The target, an Hcp1 family type VI secretion system effector from bacteria, has the sequence: MAHDAYLVFTQGVDGVWPKGESRVGSDNGAIMLTDNWSFSLENKLNIGPHTMGAGAGKAEFEAFNIKKQVDKASPHLLQACGRACHFNNVKLKLRKATGSGTGELNEYLVWTFQMLAVEKVEWTYGDPAPEENVTFKFGVCTVEYQIQGEDGKLTQGGNGTWNQIDNNNSKTIKAR

The starting design, a minibinder of 78 residues, has the sequence: GSEEIIRQKFNYNDDSDDDGDDDDGGEGVEYTVRSDKDNPKHILDLIQAFQNMQEAVKDDKPAVKAFGRVIRKLRKLL

The site has two parts. One is a target strand, Val121 to Thr124, continuing into a loop that bears Tyr125 and Pro130. The other is a helical stretch from Ser74 to Arg83. The binder's second strand pairs with the target strand, while its first helix runs from the target loop across Trp123 to the helical stretch. All structures and binding outcomes described here are computed predictions rather than measurements.

Each candidate makes one or two replacements in the incumbent, the best binder design so far, and is compared with it.

## Candidate 1: position 32

With proline in place of Thr32, binding is predicted to be far poorer. Thr32, in the binder's second strand, shares a backbone hydrogen bond with target Trp123, and the variant has no reliable pose. Proline lacks an amide hydrogen and fits strands badly, so it probably disrupts the pairing. The starting design remains the incumbent.

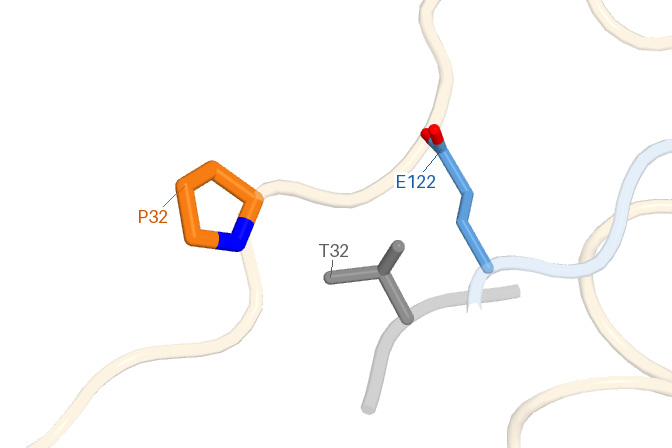
Proline (orange) in place of Thr32 (gray), overlaid on the incumbent's pose beside target Glu122 (blue). In every panel, a dashed line is a polar contact in that particular model; some don't hold up in repeat predictions, and the text doesn't count them.

## Candidate 2: positions 33 and 36

Relative to the incumbent, leucine in place of Val33 and glutamate in place of Asp36 greatly weaken the predicted association. The original second-strand residues rest against target Trp123 and Tyr125, respectively. Longer side chains may crowd this stretch, but the variant's placement is uncertain and neither replacement can be blamed alone.

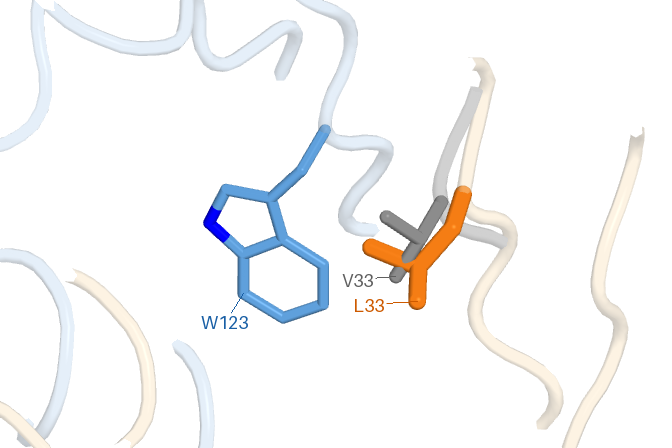
Leucine in place of Val33, with target Trp123.

## Candidate 3: position 3

The variant with valine in place of Glu3, modelled with the target, is seemingly a weaker binder. Glu3, in the first strand, lies against target Tyr125 and hydrogen-bonds to it. No dependable pose emerges for the variant, whose shorter, branched side chain may meet the tyrosine poorly.

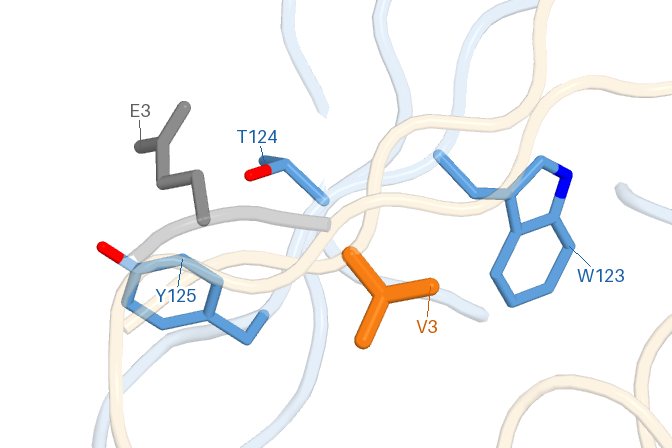
Valine in place of Glu3, overlaid on the incumbent's pose with target Trp123, Thr124 and Tyr125.

## Candidate 4: position 60

For leucine in place of Asp60, predicted affinity is sharply diminished. Asp60 hydrogen-bonds to target Gln79 from a binder loop. Leucine's side chain cannot do so, and the variant finds no settled placement, which suggests that this edge of the interface needs a polar group.

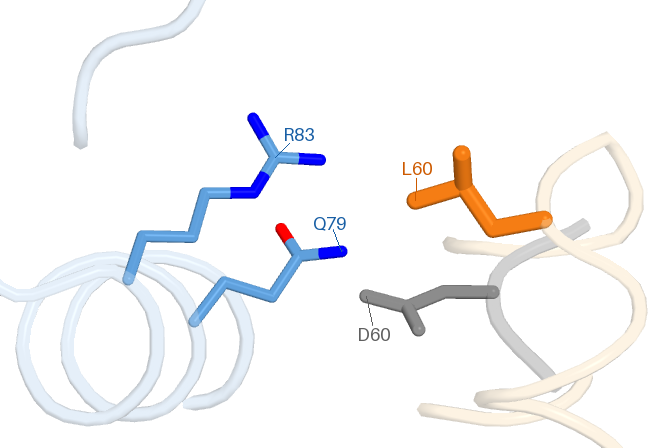
Leucine in place of Asp60, overlaid on the incumbent's pose with target Gln79 and Arg83.

## Candidate 5: position 3

If isoleucine is put in place of Glu3, binding is expected to be far poorer. The glutamate's contact with target Tyr125 again gives way to an uncertain pose. Isoleucine and valine are both nonpolar and branched near the backbone, a combination that appears ill suited to this position.

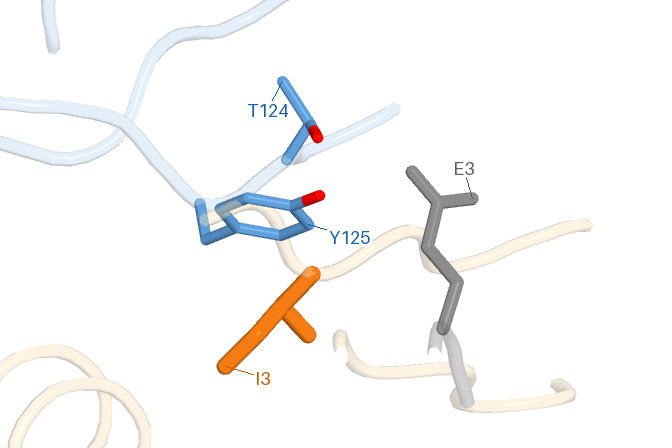
Isoleucine in place of Glu3, overlaid on the incumbent's pose with target Thr124 and Tyr125.

## Candidate 6: position 32

Valine in place of Thr32 leaves the predicted association essentially unaltered, and is not carried forward. Similar in shape to threonine, valine keeps the backbone bond to target Trp123 and adds contact with target Glu122. Binder Ala49 loses touch with Trp123, and binder Glu3 loses its hydrogen bond to target Tyr125, so that bond alone probably does not explain the preference for glutamate.

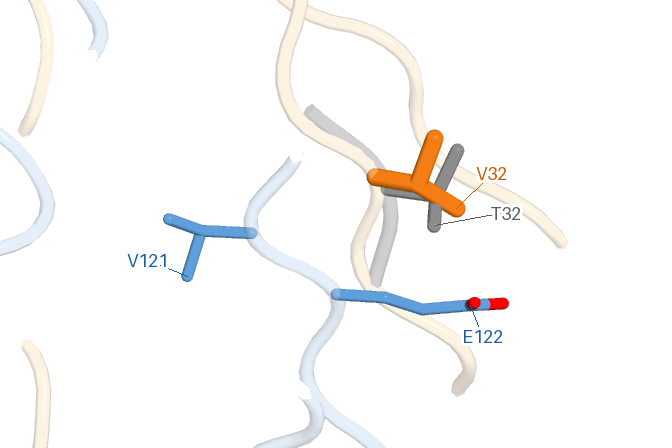
Valine in place of Thr32, with target Val121 and Glu122.

## Candidate 7: positions 32 and 42

Modelled with arginine in place of Thr32 and tryptophan in place of His42, the binder seems far weaker. In the incumbent, Thr32 pairs with the target strand, while His42, in the first helix, touches target Tyr125 and hydrogen-bonds to target Asp127. The variant cannot be placed reliably, and either larger side chain could be responsible.

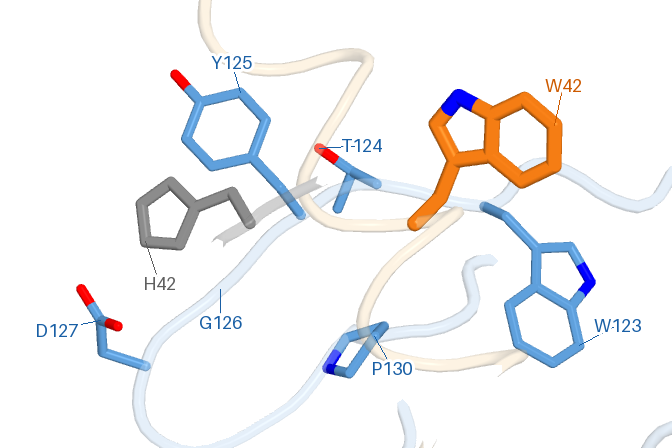
Tryptophan in place of His42, overlaid on the incumbent's pose with target Trp123 to Asp127 and Pro130.

## Candidate 8: positions 10 and 46

With tyrosine in place of Phe10 and serine in place of Leu46, computed affinity is diminished. First-strand Phe10 meets target Gly82, and Leu46, in the first helix, covers target Tyr125 and Pro130. The new pose is uncertain. Serine plausibly removes useful hydrophobic bulk, although the two effects are not separated.

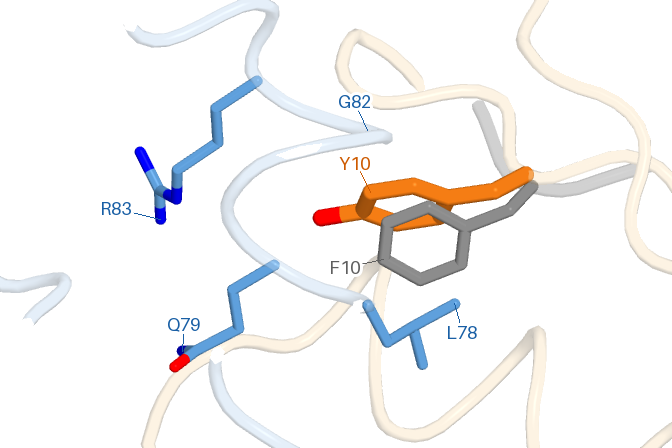
Tyrosine in place of Phe10, with target Leu78, Gln79, Gly82 and Arg83.

## Candidate 9: positions 29 and 32

If the binder carries lysine in place of Val29 and proline in place of Thr32, far poorer binding is expected. Second-strand Val29 ordinarily sits against target Cys81 and Gly82, but no convincing complex forms here. Proline alone already incurs a large penalty, so lysine's contribution is unknown.

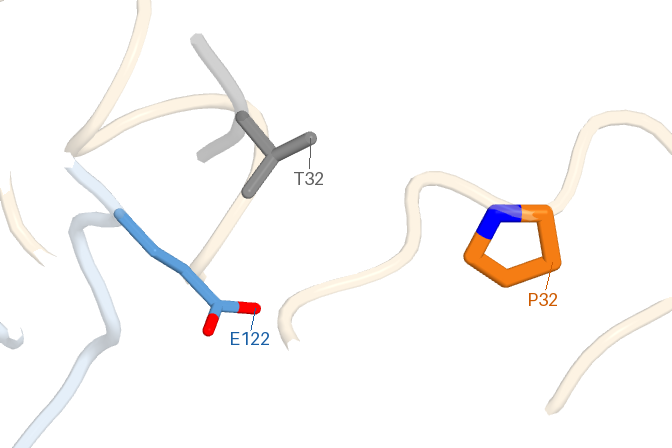
Proline in place of Thr32, overlaid on the incumbent's pose with target Glu122.

## Candidate 10: position 50

Serine in place of Phe50 greatly strengthens the predicted association, and this variant becomes the incumbent. From the first helix, Phe50 presses against target Trp123, which serine only grazes. Binder Tyr31 now contacts and hydrogen-bonds to that tryptophan, and binder Thr32 meets target Glu122. In this sequence context, removing the ring may let the second strand settle more closely against the target.

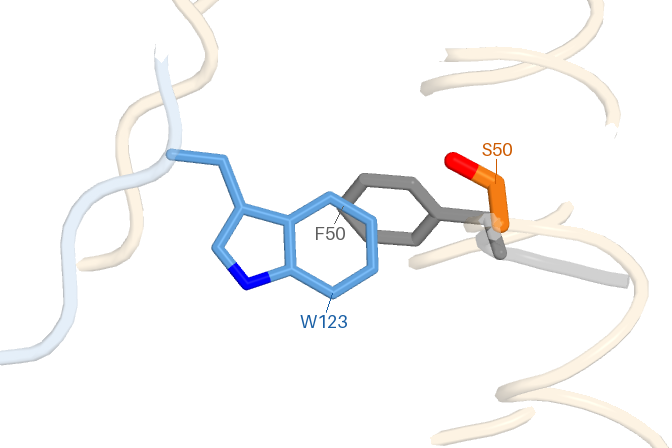
Serine in place of Phe50, with target Trp123.

## Candidate 11: position 56

The variant with glutamate in place of Ala56 appears weaker in the modelled complex and is set aside. Both residues touch target Pro75 from the end of the first helix. Binder Thr32 gains a backbone bond to target Val121, but binder Tyr31 and Lys41 lose hydrogen bonds to target Trp123 and the Pro128 backbone, respectively, and binder Met53 leaves target Ser74. The cost may lie in these wider shifts.

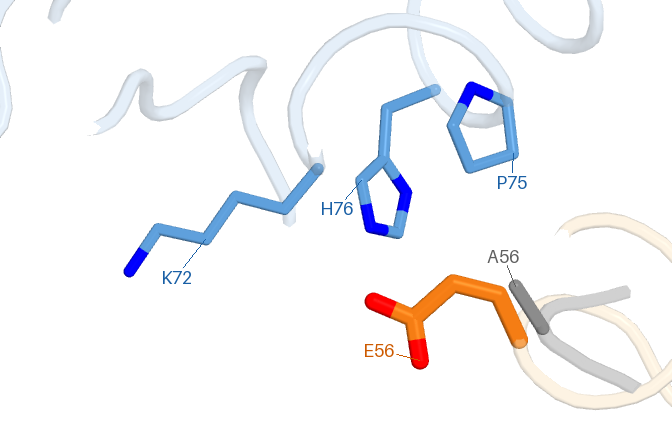
Glutamate in place of Ala56, with target Lys72, Pro75 and His76.

## Candidate 12: position 29

For aspartate in place of Val29, predicted affinity falls steeply. Valine covers target Cys81 and Gly82, whereas the variant has no trustworthy pose. Burying a carboxylate there would probably strip it of water without offering a compensating charge.

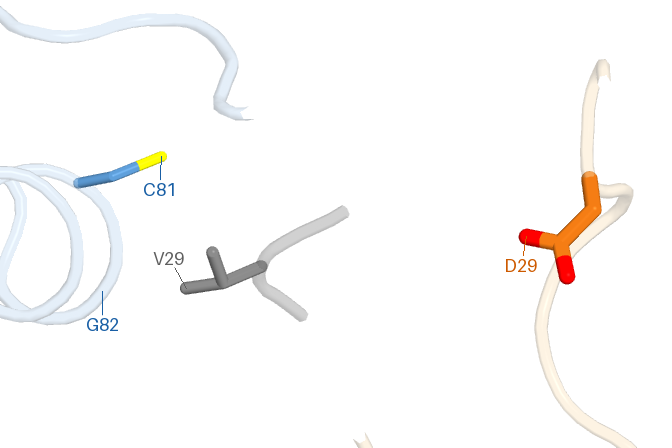
Aspartate in place of Val29, overlaid on the incumbent's pose with target Cys81 and Gly82.

## Candidate 13: positions 60 and 67

With asparagine in place of Asp60 and proline in place of Phe67, binding is predicted to be far poorer. The incumbent's Asp60 bonds to target Gln79 and forms a salt bridge with target Arg83, while Phe67, in the second helix, contacts target Leu78 and Trp123. Asparagine removes the charge, and proline removes the ring and may distort the helix. Either could account for the unresolved pose.

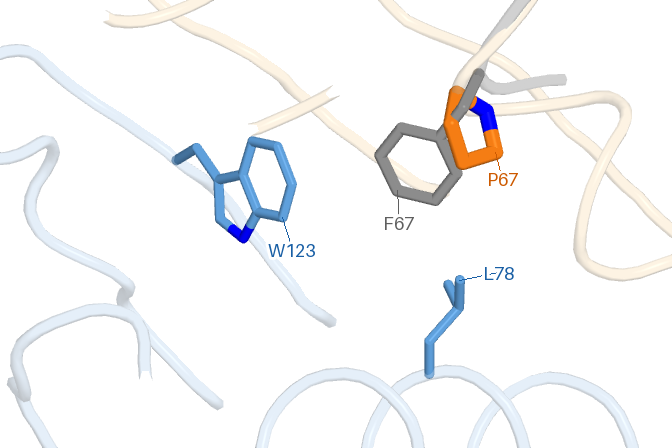
Proline in place of Phe67, with target Leu78 and Trp123.

## Candidate 14: positions 10 and 12

Together, tyrosine in place of Phe10 and proline in place of Tyr12 strengthen the predicted association, and both join Ser50 in the incumbent. Where Phe10 now touches only target Leu78, tyrosine also reaches Gly82. Proline keeps the binder loop's contacts with target Gly82 and Arg83, although binder Val57 leaves target Gln79. Broader aromatic contact, a stiffer loop or both may explain the gain.

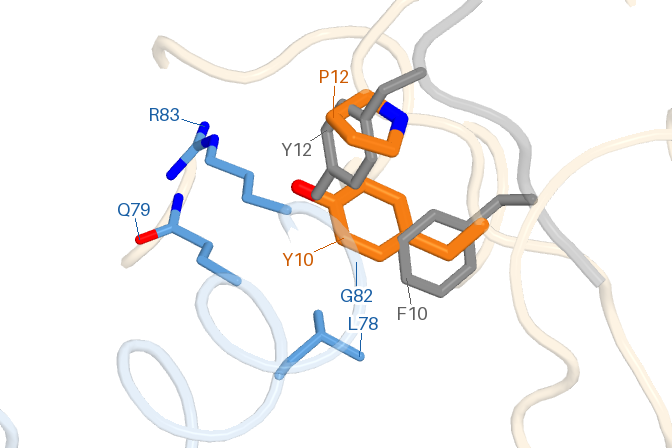
Tyrosine in place of Phe10 and proline in place of Tyr12, with target Leu78, Gln79, Gly82 and Arg83.

## Candidate 15: positions 12 and 50

The modelled variant with isoleucine in place of Pro12 and alanine in place of Ser50 is seemingly a much weaker binder. Pro12 lies against target Gly82 and Arg83, and Ser50 scarcely reaches target Trp123. Lost loop rigidity is one possible cause, but without a credible new pose the contacts cannot settle the matter.

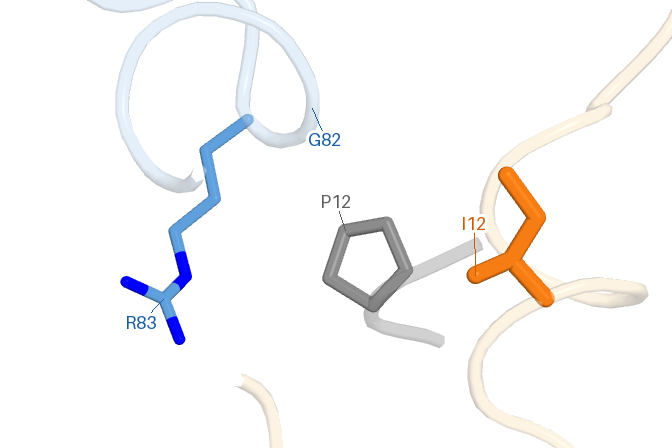
Isoleucine in place of Pro12, overlaid on the incumbent's pose with target Gly82 and Arg83.

## Candidate 16: positions 12 and 67

For tyrosine in place of Pro12 with leucine in place of Phe67, computed affinity is greatly diminished, and the pose is again uncertain. Tyrosine may loosen the loop facing target Gly82 and Arg83, while leucine offers target Leu78 and Trp123 less surface than phenylalanine. Their shares of the loss are unknown.

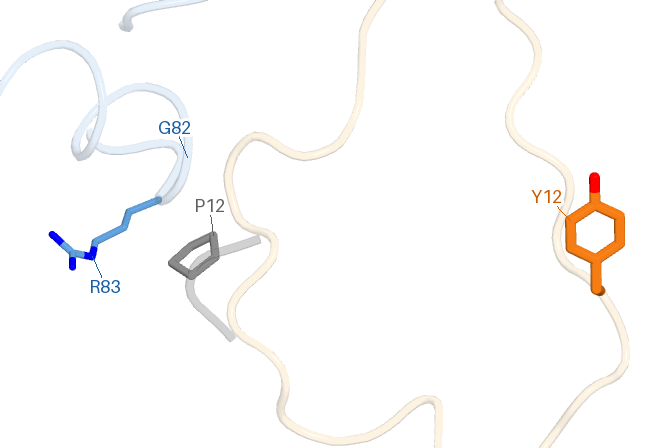
Tyrosine in place of Pro12, overlaid on the incumbent's pose with target Gly82 and Arg83.

## Candidate 17: positions 50 and 56

If phenylalanine is put in place of Ser50 and glutamate in place of Ala56, binding is expected to be better, and both are carried forward. Phe50 again rests on target Trp123. Glu56 keeps the contact with target Pro75 and both touches and hydrogen-bonds to target His76. Binder Ala49, Met53 and Val57 gain contacts with target Pro130, Val70 and Gln79, respectively, while binder Ala49 and Phe67 leave Trp123 and binder Lys41 loses its bond to target Pro128.

Each residue is disfavored in an earlier single comparison. Their benefit here may depend on one another, or on binder Tyr10 and Pro12.

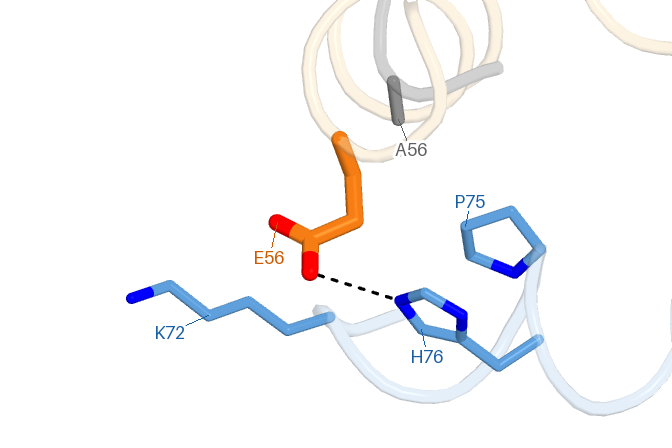
Glutamate in place of Ala56, with target Lys72, Pro75 and His76.

## Candidate 18: positions 31 and 59

Phenylalanine in place of Tyr31 and asparagine in place of Asp59 do not appreciably alter the predicted association, so the incumbent stands. Either ring contacts target Leu78 and Trp123 from the second strand, suggesting that the hydroxyl is dispensable in this context. Loop position 59 makes no lasting target contact in either form.

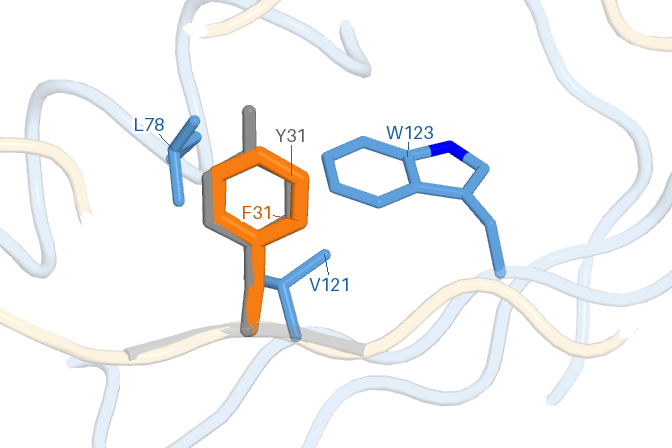
Phenylalanine in place of Tyr31, with target Leu78, Val121 and Trp123.

## The preferred design and its interface

The best design overall is candidate 17: GSEEIIRQKYNPNDDSDDDGDDDDGGEGVEYTVRSDKDNPKHILDLIQAFQNMQEEVKDDKPAVKAFGRVIRKLRKLL

It differs from the start by Tyr10, Pro12 and Glu56, and is predicted to bind far better, with a confidently modelled interface.

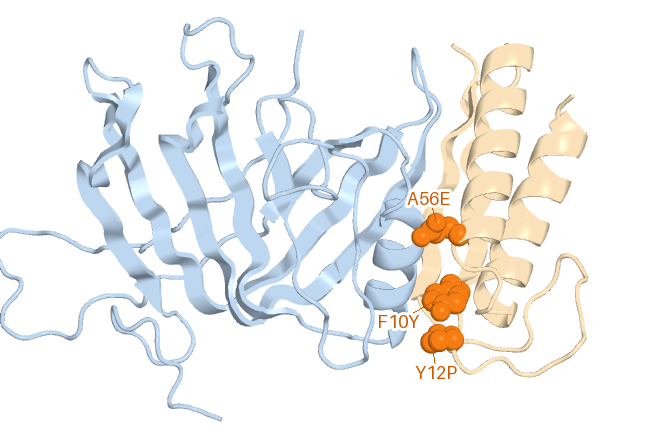
The final complex, with the target pale blue, the binder pale orange and side chains that differ from the start as orange spheres.

The predictions favor a binder whose residues 32 to 34 pair through the backbone with target Trp123 and Tyr125, with threonine or valine at position 32. Around this pairing, binder Val33, Phe50, Met53 and an aromatic residue at 31 enclose Trp123, while binder Glu3, Asp36, His42 and Leu46 meet Tyr125. Against the target helix, they favor nonpolar Val29, aromatic Phe67, a carboxylate at 60, and Tyr10 together with Pro12. Positions 50 and 56 depend on context, with phenylalanine and glutamate favored jointly in the final design.

The clearest things to avoid are proline in the pairing strand, aspartate at 29, leucine at 60, and valine or isoleucine at 3. Enlarging residues 33, 36 or 42, shrinking 46 or 67, and replacing Pro12 also look unfavorable, though that evidence comes only from paired replacements.